# Design review of a nanobody against a DUF2141 domain-containing protein

A tryptophan at the very end of the target chain marks this site, a mostly looped surface where phenylalanines, leucines and prolines lie beside lysines and aspartates. The target is a DUF2141 domain-containing protein from a Flavobacteriaceae bacterium, and the binder is a nanobody. Every structure and outcome here is computed, and none is measured in an assay.

Target sequence: MIRRVLPLIAFFTFSFSSYAQHTLRVEISGARDLIGEMSVAIYNQKDAFLDFKKVYKAKTQKVYNATNLLSFTNLEPGEYAIAVFHDANVNQKLDKNFLGIPKEALGFSIGKMKAFGPPTFEECKFVLDENKTIKIELSKW

Starting nanobody: DVQLVESGGGLVQPGGSLRLSCAASESISGILFMAWYRQGPGEQRELVAVILLFGRTIYADSVKGRFTISRDNAKNMVYLLMSNLRPEDTAVYYCNRLGGGPWGQGTQVTVSS

Structure prediction before any mutation:
């Protein structure tokens, strides 16, 4: 006499929520000269920081105003650091004026330029977990 | 991670000159800040010179006018020309990107009479 037992197989469907994508607005102040180009670079890795061949995302635009606004859309949640470069010479040669005044200015998310170089990735990083505006002030180096 | 090989160190008399070389295992052509550091006996590693991608340079006060940093992005090389060397310049010299690691083995510079 063979007892038939029907196995009940429960399939659990796991729904994976996709993370929302965010907009990062970068507000840049302190451009002294309304000429040249401003480059904004977003980094998400420590070992890539300040290597413009290893940026996560970047934008370059001409400088028209003392305050400049750039937006990056469709960013995943995570940790980021921002560096901004103002090259007032545009030709990328060592064109110093007669007085030797430097023409490049730098800015960072959170961190500040030091006497001997930039802040670290750790000093600049922030969490992007919602739409965010980051204010960056340029300084001469 | 970029591997760095420093060379050109040695024993030199006070007032002498040396040229240090740094070979990188990867392209440095996008790295904005390259630097030389040094570490003397029992001391912390200190920054000596910085060179930007476009050639602007910054030096520690202790080496201004005596040391010259340069880079050749096409060859993935960074150099430190040291002149008028003093006993206090005795250290292991390292190159790296600013804020970078890991470190190479360094190259020993010894200045003694």
């Amino acid at each position: 006499m063979i007892r038939r037992v029907l196995p009940l197989i429960a399939f659990f469907t796991f729904s994976f929520s996709s993370y929302a994508q965010h907009t990062l607005r970068v507000e840049i102040s302190g451009a002294r000269d309304l000429i040249g180009e401003m480059s904004v670079a977003i980094y998400n890795q420590k070992d890539a920081f300040l290597d413009f061949k290893k940026v996560y995302k970047a934008k370059t635009q001409k400088v028209y105003n003392a305050t400049n606004l750039l937006s990056f859309t469709n960013l995943e949640p995570g940790e980021y650091a921002i560096a901004v470069f103002h090259d007032a010479n545009v030709n990328q040669k060592l064109d110093k004026n007669f007085l030797g005044i430097p023409k490049e200015a730098l800015g960072f998310s959170i961190g500040k330029m030091k006497a001997f170089g930039p802040p670290t990735f750790e000093e600049c990083k922030f969490v992007l977990d919602e739409n965010k505006t980051i204010k960056i002030e340029l300084s001469k180096w | 991670d970029v591997q760095l090989v420093e060379s050109g160190g040695g024993l030199v008399q006070p007032g002498g000159s040396l040229r240090l070389s740094c070979a990188a295992s990867e392209s440095i052509s996008g790295i904005l800040f390259m630097a030389w550091y040094r570490q003397g006996p029992g001391e912390q590693r200190e920054l000596v010179a910085v060179i930007l991608l476009f050639g602007r340079t910054i030096y520690a006060d202790s080496v201004k006018g005596r040391f010259t940093i340069s880079r050749d992005n096409a060859k993935n090389m960074v150099y430190l020309l040291m002149s008028n060397l003093r006993p206090e310049d005795t250290a292991v010299y390292y190159c790296n990107r600013l804020g970078g690691g890991p470190w190479g083995q360094g190259t020993q510079v010894t200045v003694s009479s």

Residues are numbered sequentially along each chain, not by an antibody scheme. Initially, the binder's CDR1 runs along target Leu50 to Lys54, CDR2 lies against target Trp141, and CDR3 reaches target Phe49 and Pro118. All changes are in the binder, and each variant is compared with the parent, the best design up to that point.

Variant 1. G30R replaces a CDR1 glycine whose backbone hydrogen bonds to that of target Phe52. The variant comes out far behind in the prediction and is dropped. It has no reliable pose, but a long, charged side chain may be hard to fit where the backbones run so close.

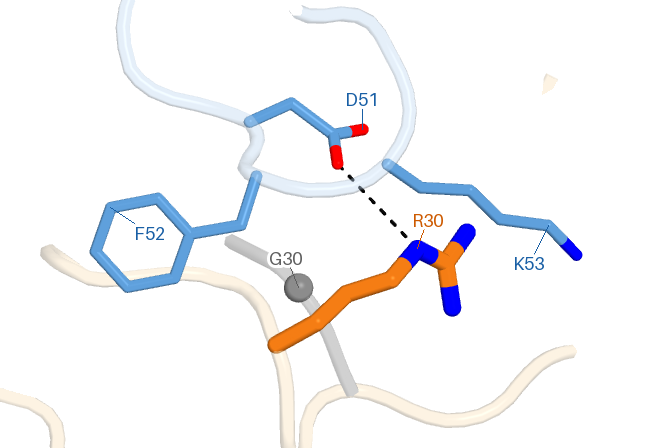
G30R beside target Asp51, Phe52 and Lys53, with the old side chain gray, the new one orange and target residues blue. Only one of the repeated predictions is pictured each time, with dashes for its possible hydrogen bonds; the discussion ignores those that don't recur across predictions.

Variant 2. I31L changes the CDR1 isoleucine resting on target Asp51. Predicted affinity rises, and this becomes the parent. Leucine keeps that contact, while binder Phe54 gains packing on target Phe52 and binder Gly99 a backbone hydrogen bond with target Phe121. The new shape may let the nanobody settle differently.

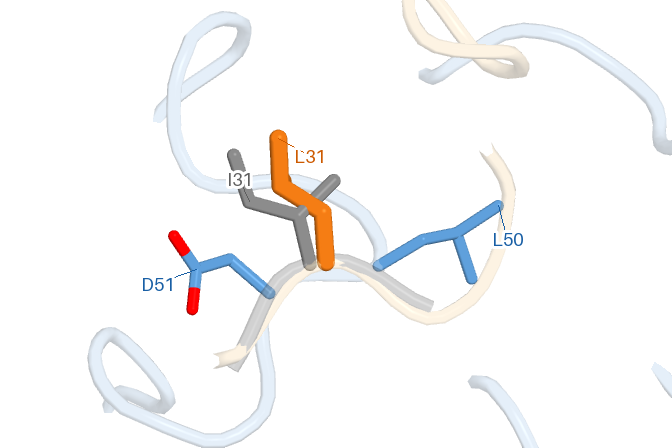
I31L with target Leu50 and Asp51.

Variant 3. F33L removes the CDR1 ring that lies against target Leu50, Pro118 and Trp141. The variant ranks far worse, so the parent stays. No dependable complex emerges. Leucine is hydrophobic but probably too small to span these residues.

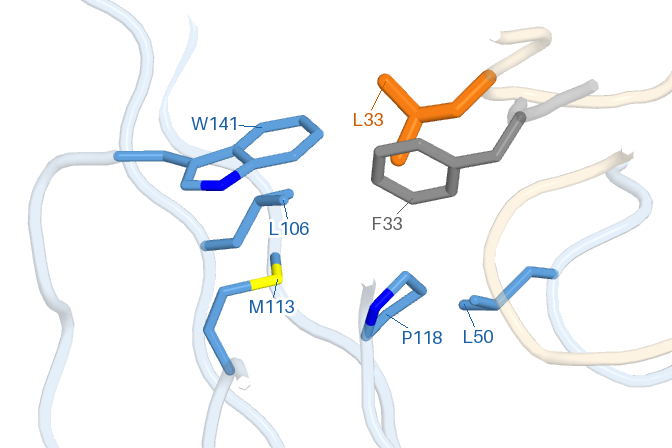
F33L among target Leu50, Leu106, Met113, Pro118 and Trp141.

Variant 4. F33R puts arginine in place of the same ring. The change is expected to hurt badly and is discarded. The binding mode is uncertain, though burying a positive charge among nonpolar side chains is likely to be costly.

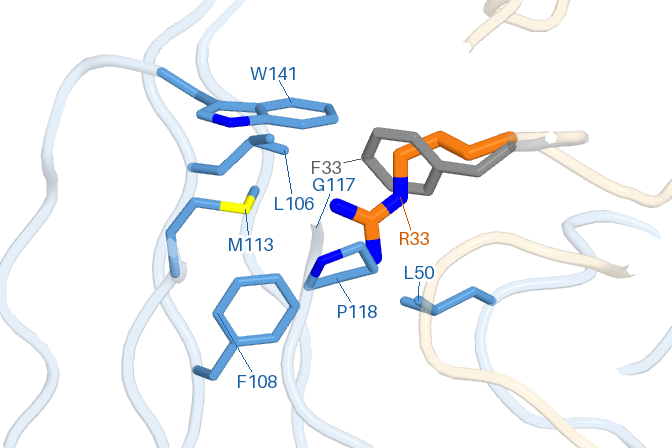
F33R laid onto the parent's pose, near target Leu50, Met113, Pro118 and Trp141.

Variant 5. F33M offers target Leu50, Pro118 and Trp141 a flexible, nonpolar chain instead of the ring. Predicted affinity falls steeply, again without a convincing pose, and Phe33 is retained. Hydrophobicity alone seems insufficient, which suggests that the ring's broad, flat shape matters.

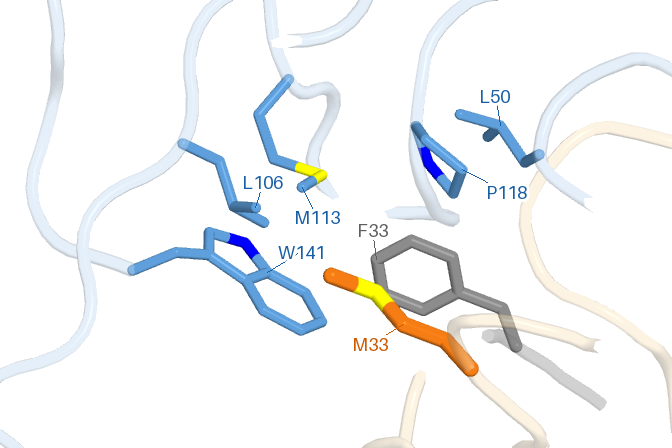
F33M with target Leu50, Leu106, Met113, Pro118 and Trp141.

Variant 6. G99P alters the CDR3 glycine that shares a backbone hydrogen bond with target Phe121. The modelled interface improves, and the change is carried forward. That bond disappears, but proline packs against target Phe49, Leu50 and Thr120. The added nonpolar surface, and perhaps a stiffer loop, appear to outweigh the loss.

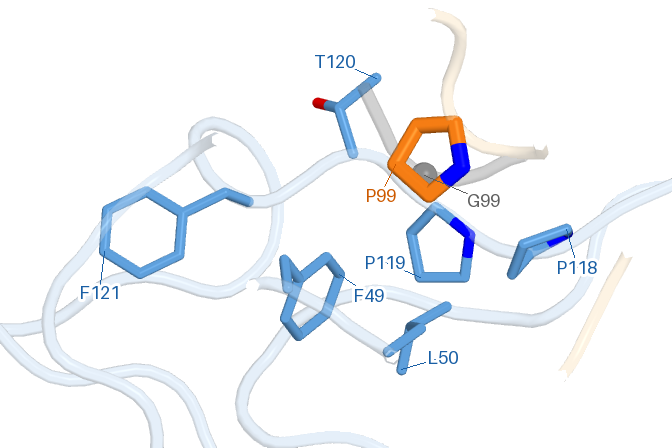
G99P near target Phe49, Leu50, Thr120 and Phe121.

Variant 7. R97T shortens the CDR3 arginine that hydrogen bonds to the backbone of target Asp47 and Phe49. It ranks much worse and is set aside. The model finds no trustworthy placement, and threonine presumably cannot reach the carbonyls that arginine does.

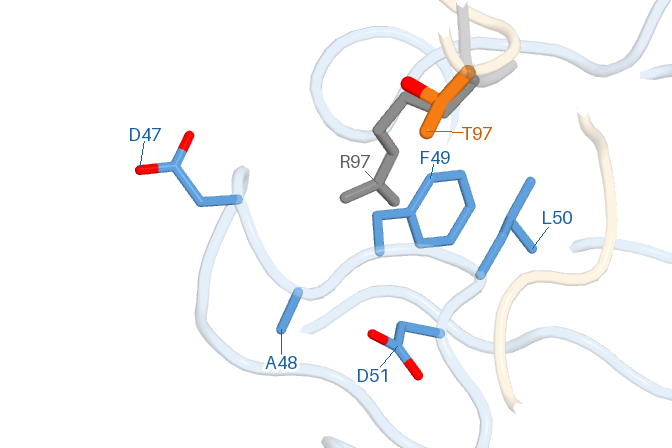
R97T beside the target stretch from Asp47 to Asp51.

Variant 8. I58M changes a CDR2 residue touching target Phe116 and Trp141. The prediction is essentially level, and the parent is kept. Methionine holds on to Trp141 but not Phe116, suggesting some latitude in nonpolar shape here.

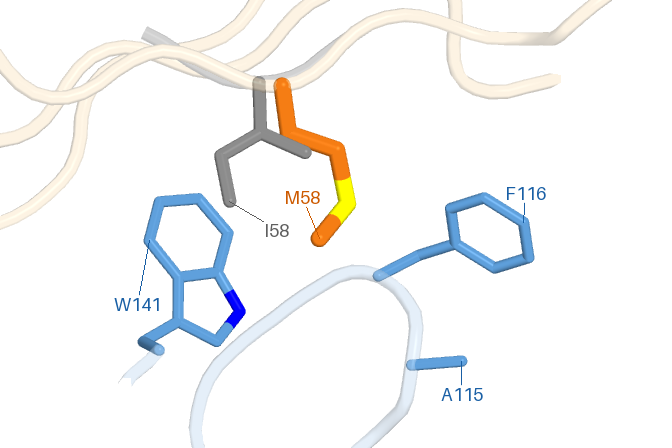
I58M with target Ala115, Phe116 and Trp141.

Variant 9. G30R returns, now alongside Leu31 and Pro99, at the glycine paired with the backbone of target Phe52. It again comes out far behind in the prediction and is dropped. This time there is a pose: arginine keeps the backbone bond and forms a salt bridge with target Asp51, but sits near target Lys53 and Lys54. Binder Glu26 loses its salt bridge to Lys54, and binder Ser29 its hydrogen bond to Lys53. Repulsion and crowding probably cost more than the new pairing supplies.

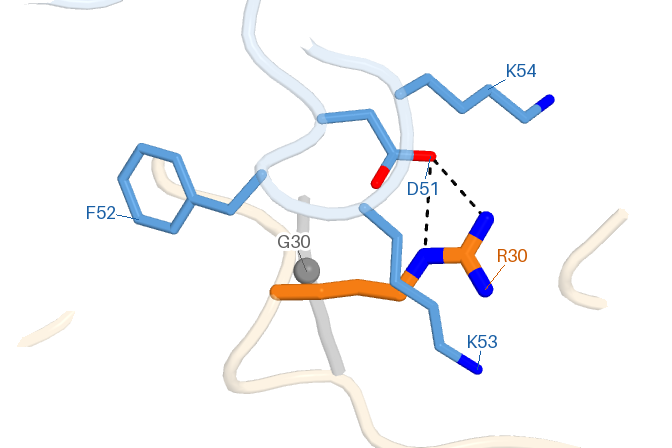
G30R with target Asp51, Phe52, Lys53 and Lys54.

Variant 10. L32E, F54P, R56K and I58M arrive together. In CDR1, Leu32 pairs with the backbone of target Leu50 and touches target Phe52. In CDR2, Phe54 also touches Phe52, Arg56 packs and hydrogen bonds against target Trp141, and Ile58 contacts target Phe116 and Trp141. The combination ranks better and becomes the parent. Glu32 keeps the backbone bond, packs on target Leu50 and Phe85, and forms a salt bridge with target Lys103, which binder Leu52 and Leu53 now also reach. Pro54 meets target Phe98 and Gly100 to Pro102, while Lys56 and Met58 preserve their predecessors' contacts. Engaging the Lys103 loop may explain the gain, but no single change can be credited.

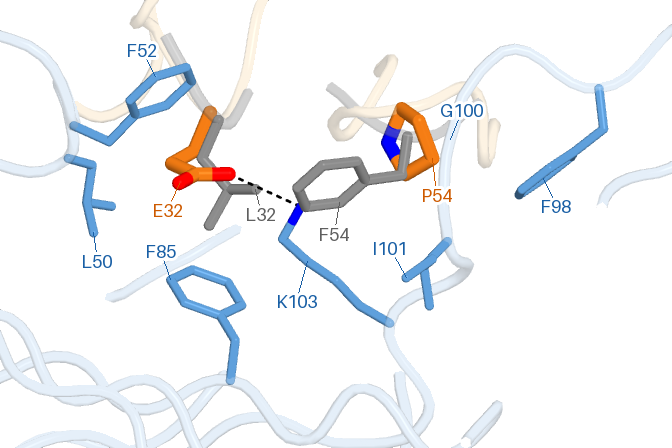
L32E and F54P with target Leu50, Phe52, Phe85, Phe98, Gly100, Ile101 and Lys103.

Variant 11. G30S adds a small polar side chain to the glycine that pairs with target Phe52. Predicted affinity hardly moves, so glycine stays. Serine keeps the backbone bond, hydrogen bonds to target Asp51 and touches Phe52 and Lys53, while binder Ser29 loses its bond to Lys53. The position apparently has room for a small, neutral residue.

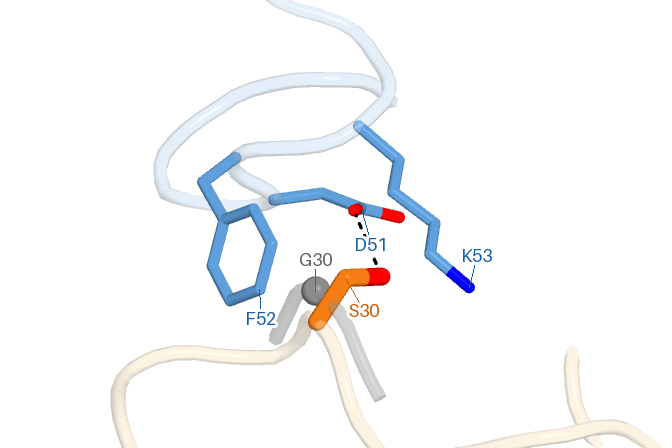
G30S beside target Asp51, Phe52 and Lys53.

Variant 12. F33Y adds a hydroxyl to the ring that now contacts target Leu50, Met113, Pro118 and Trp141. The modelled interface deteriorates sharply, and the change is rejected. Tyrosine loses Met113, and binder Lys56 stops packing on Trp141. The pocket probably has neither space nor a partner for the hydroxyl.

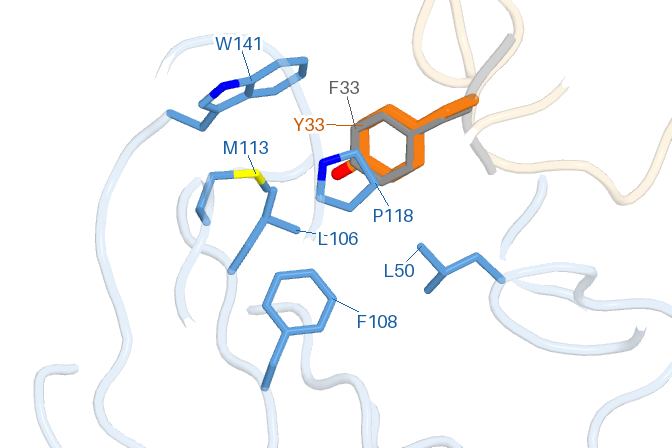
F33Y among target Leu50, Leu106, Phe108, Met113, Pro118 and Trp141.

Variant 13. E32F replaces the glutamate that contacts target Leu50 and Phe85 and pairs with target Lys103. The variant ranks worse, leaving the parent in place. Phenylalanine keeps the backbone bond to Leu50 and finds target Phe52, Pro102 and Leu106, but the salt bridge goes, as do the contacts of binder Leu52 and Leu53 with Lys103. The new packing seems a poor trade for that hold on the loop.

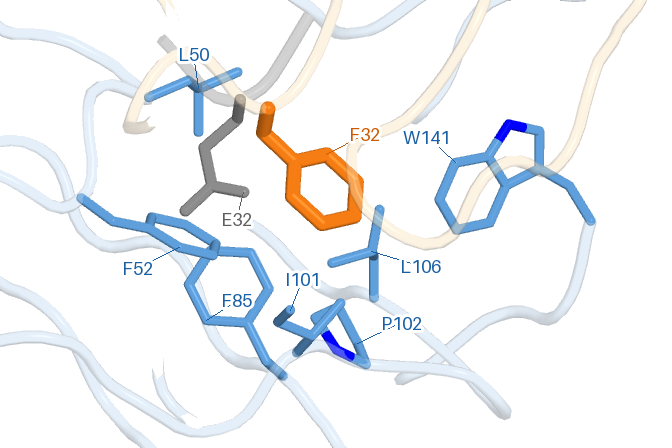
E32F with target Leu50, Phe52, Phe85, Pro102 and Leu106.

Variant 14. S27A, V50N, R97S and P99A span all three CDRs. Ser27 grazes target Lys53, Val50 rests on target Trp141, Arg97 bonds to the backbone of target Asp47 and Phe49, and Pro99 contacts target Phe49, Leu50 and Thr120. Predicted affinity falls a long way, and none is kept. No credible pose remains. Losing Arg97 could suffice, given variant 7, but the effects cannot be separated.

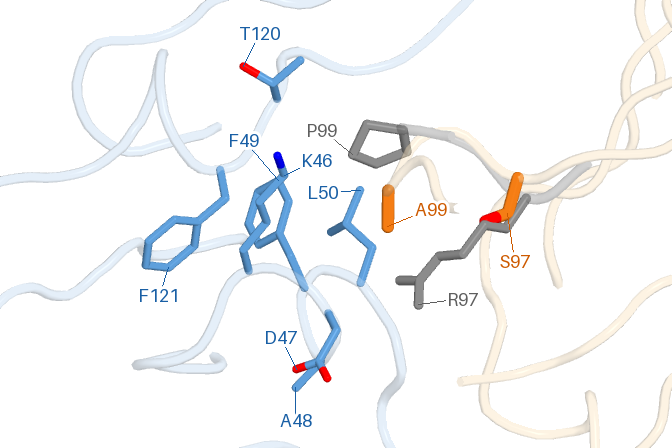
P99A and R97S laid onto the parent's pose, near target Asp47, Phe49, Leu50 and Thr120.

Variant 15. Y59R changes a CDR2 tyrosine with no consistent target contact. The variant ranks about the same and is not adopted. Arginine only brushes target Phe116, and binder Pro99 picks up target Pro119. Position 59 is probably too peripheral to matter much.

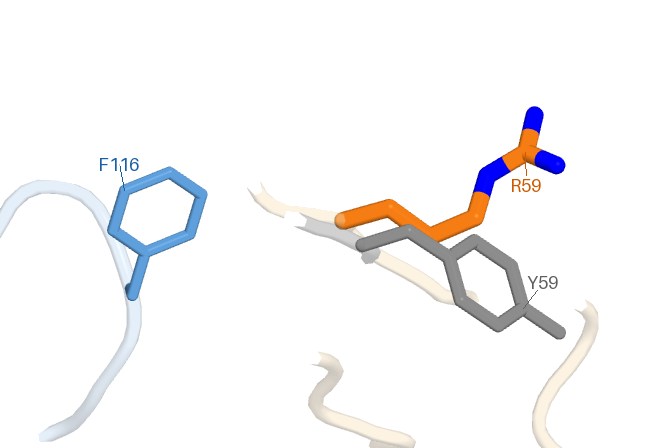
Y59R near target Phe116.

Variant 16. L31V shortens the CDR1 side chain lying on target Asp51. It comes out ahead in the prediction and becomes the parent. Valine still touches Asp51, and binder Pro99 gains target Pro118 and Pro119. A subtle shift in seating is possible, but the contacts do not explain why valine beats leucine when leucine beat the similarly branched isoleucine.

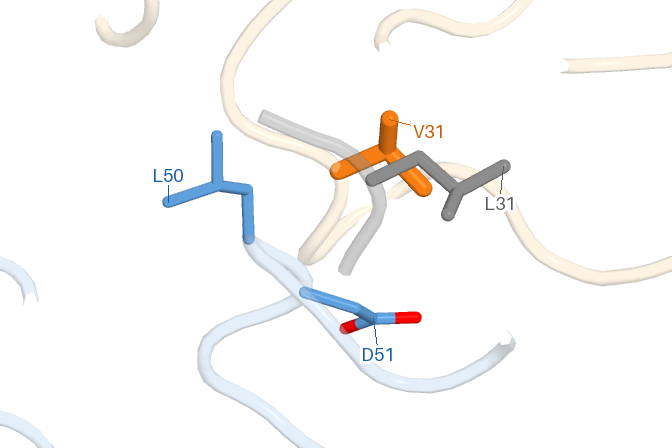
L31V with target Leu50 and Asp51.

Variant 17. P54F restores the original CDR2 phenylalanine where proline, in this parent, has no stable target contact. The reversal is expected to hurt, so proline stays. Phenylalanine merely skims target Glu104. Contacts offer little explanation, though proline may help by shaping the loop.

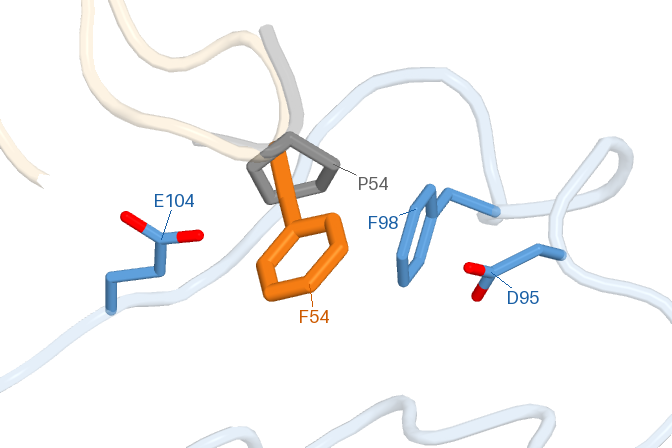
P54F near target Asp95, Phe98 and Glu104.

Variant 18. M58D puts a charge in place of the methionine on target Trp141. The modelled interface deteriorates, and methionine is retained. Aspartate still touches Trp141, while binder Pro99 loses target Pro118. A carboxylate likely suits this aromatic surface less well than isoleucine or methionine.

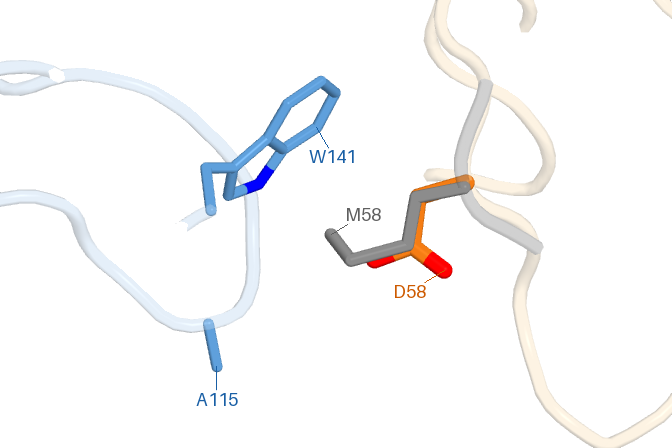
M58D with target Ala115 and Trp141.

The best design is variant 16, which carries I31V, L32E, F54P, R56K, I58M and G99P. It ranks far better than the start, and its interface is predicted with confidence.

Final nanobody: DVQLVESGGGLVQPGGSLRLSCAASESISGVEFMAWYRQGPGEQRELVAVILLPGKTMYADSVKGRFTISRDNAKNMVYLLMSNLRPEDTAVYYCNRLPGGPWGQGTQVTVSS

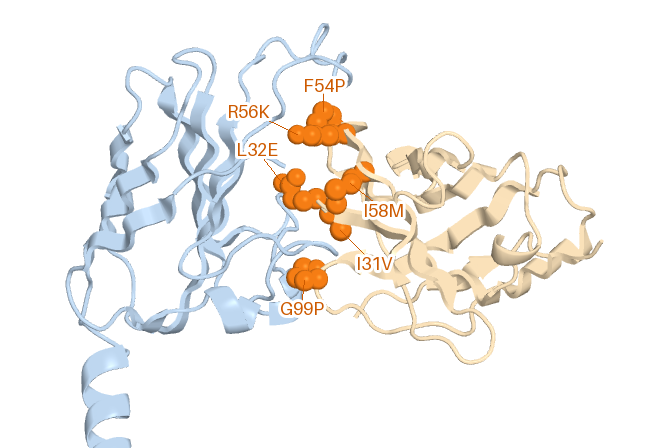
The final complex, with the target pale blue, the binder pale orange and side chains that differ from the start as orange spheres.

The predictions favor a binder that combines backbone pairing with closely fitted nonpolar packing. Binder positions 30 and 32 hydrogen bond to the backbone of target Phe52 and Leu50, with glycine or serine suiting position 30 and valine doing best between them at 31. Phe33 fills the pocket at target Leu50, Met113 and Pro118. In CDR3, Arg97 supplies a long donor to the backbone of target Phe49, and Pro99 packs on Phe49, Leu50 and Pro118 to Thr120. Target Trp141 is covered by the nonpolar side chains of binder Val50, Leu52 and Met58, together with Lys56. Proline is preferred to phenylalanine at binder position 54, as is glutamate at 32, although its salt bridge to target Lys103 is absent from the final model.

The predictions argue against replacing binder Phe33, even with tyrosine, and against shortening Arg97. They also disfavor arginine at position 30, beside target Lys53 and Lys54, and aspartate at position 58, against target Trp141.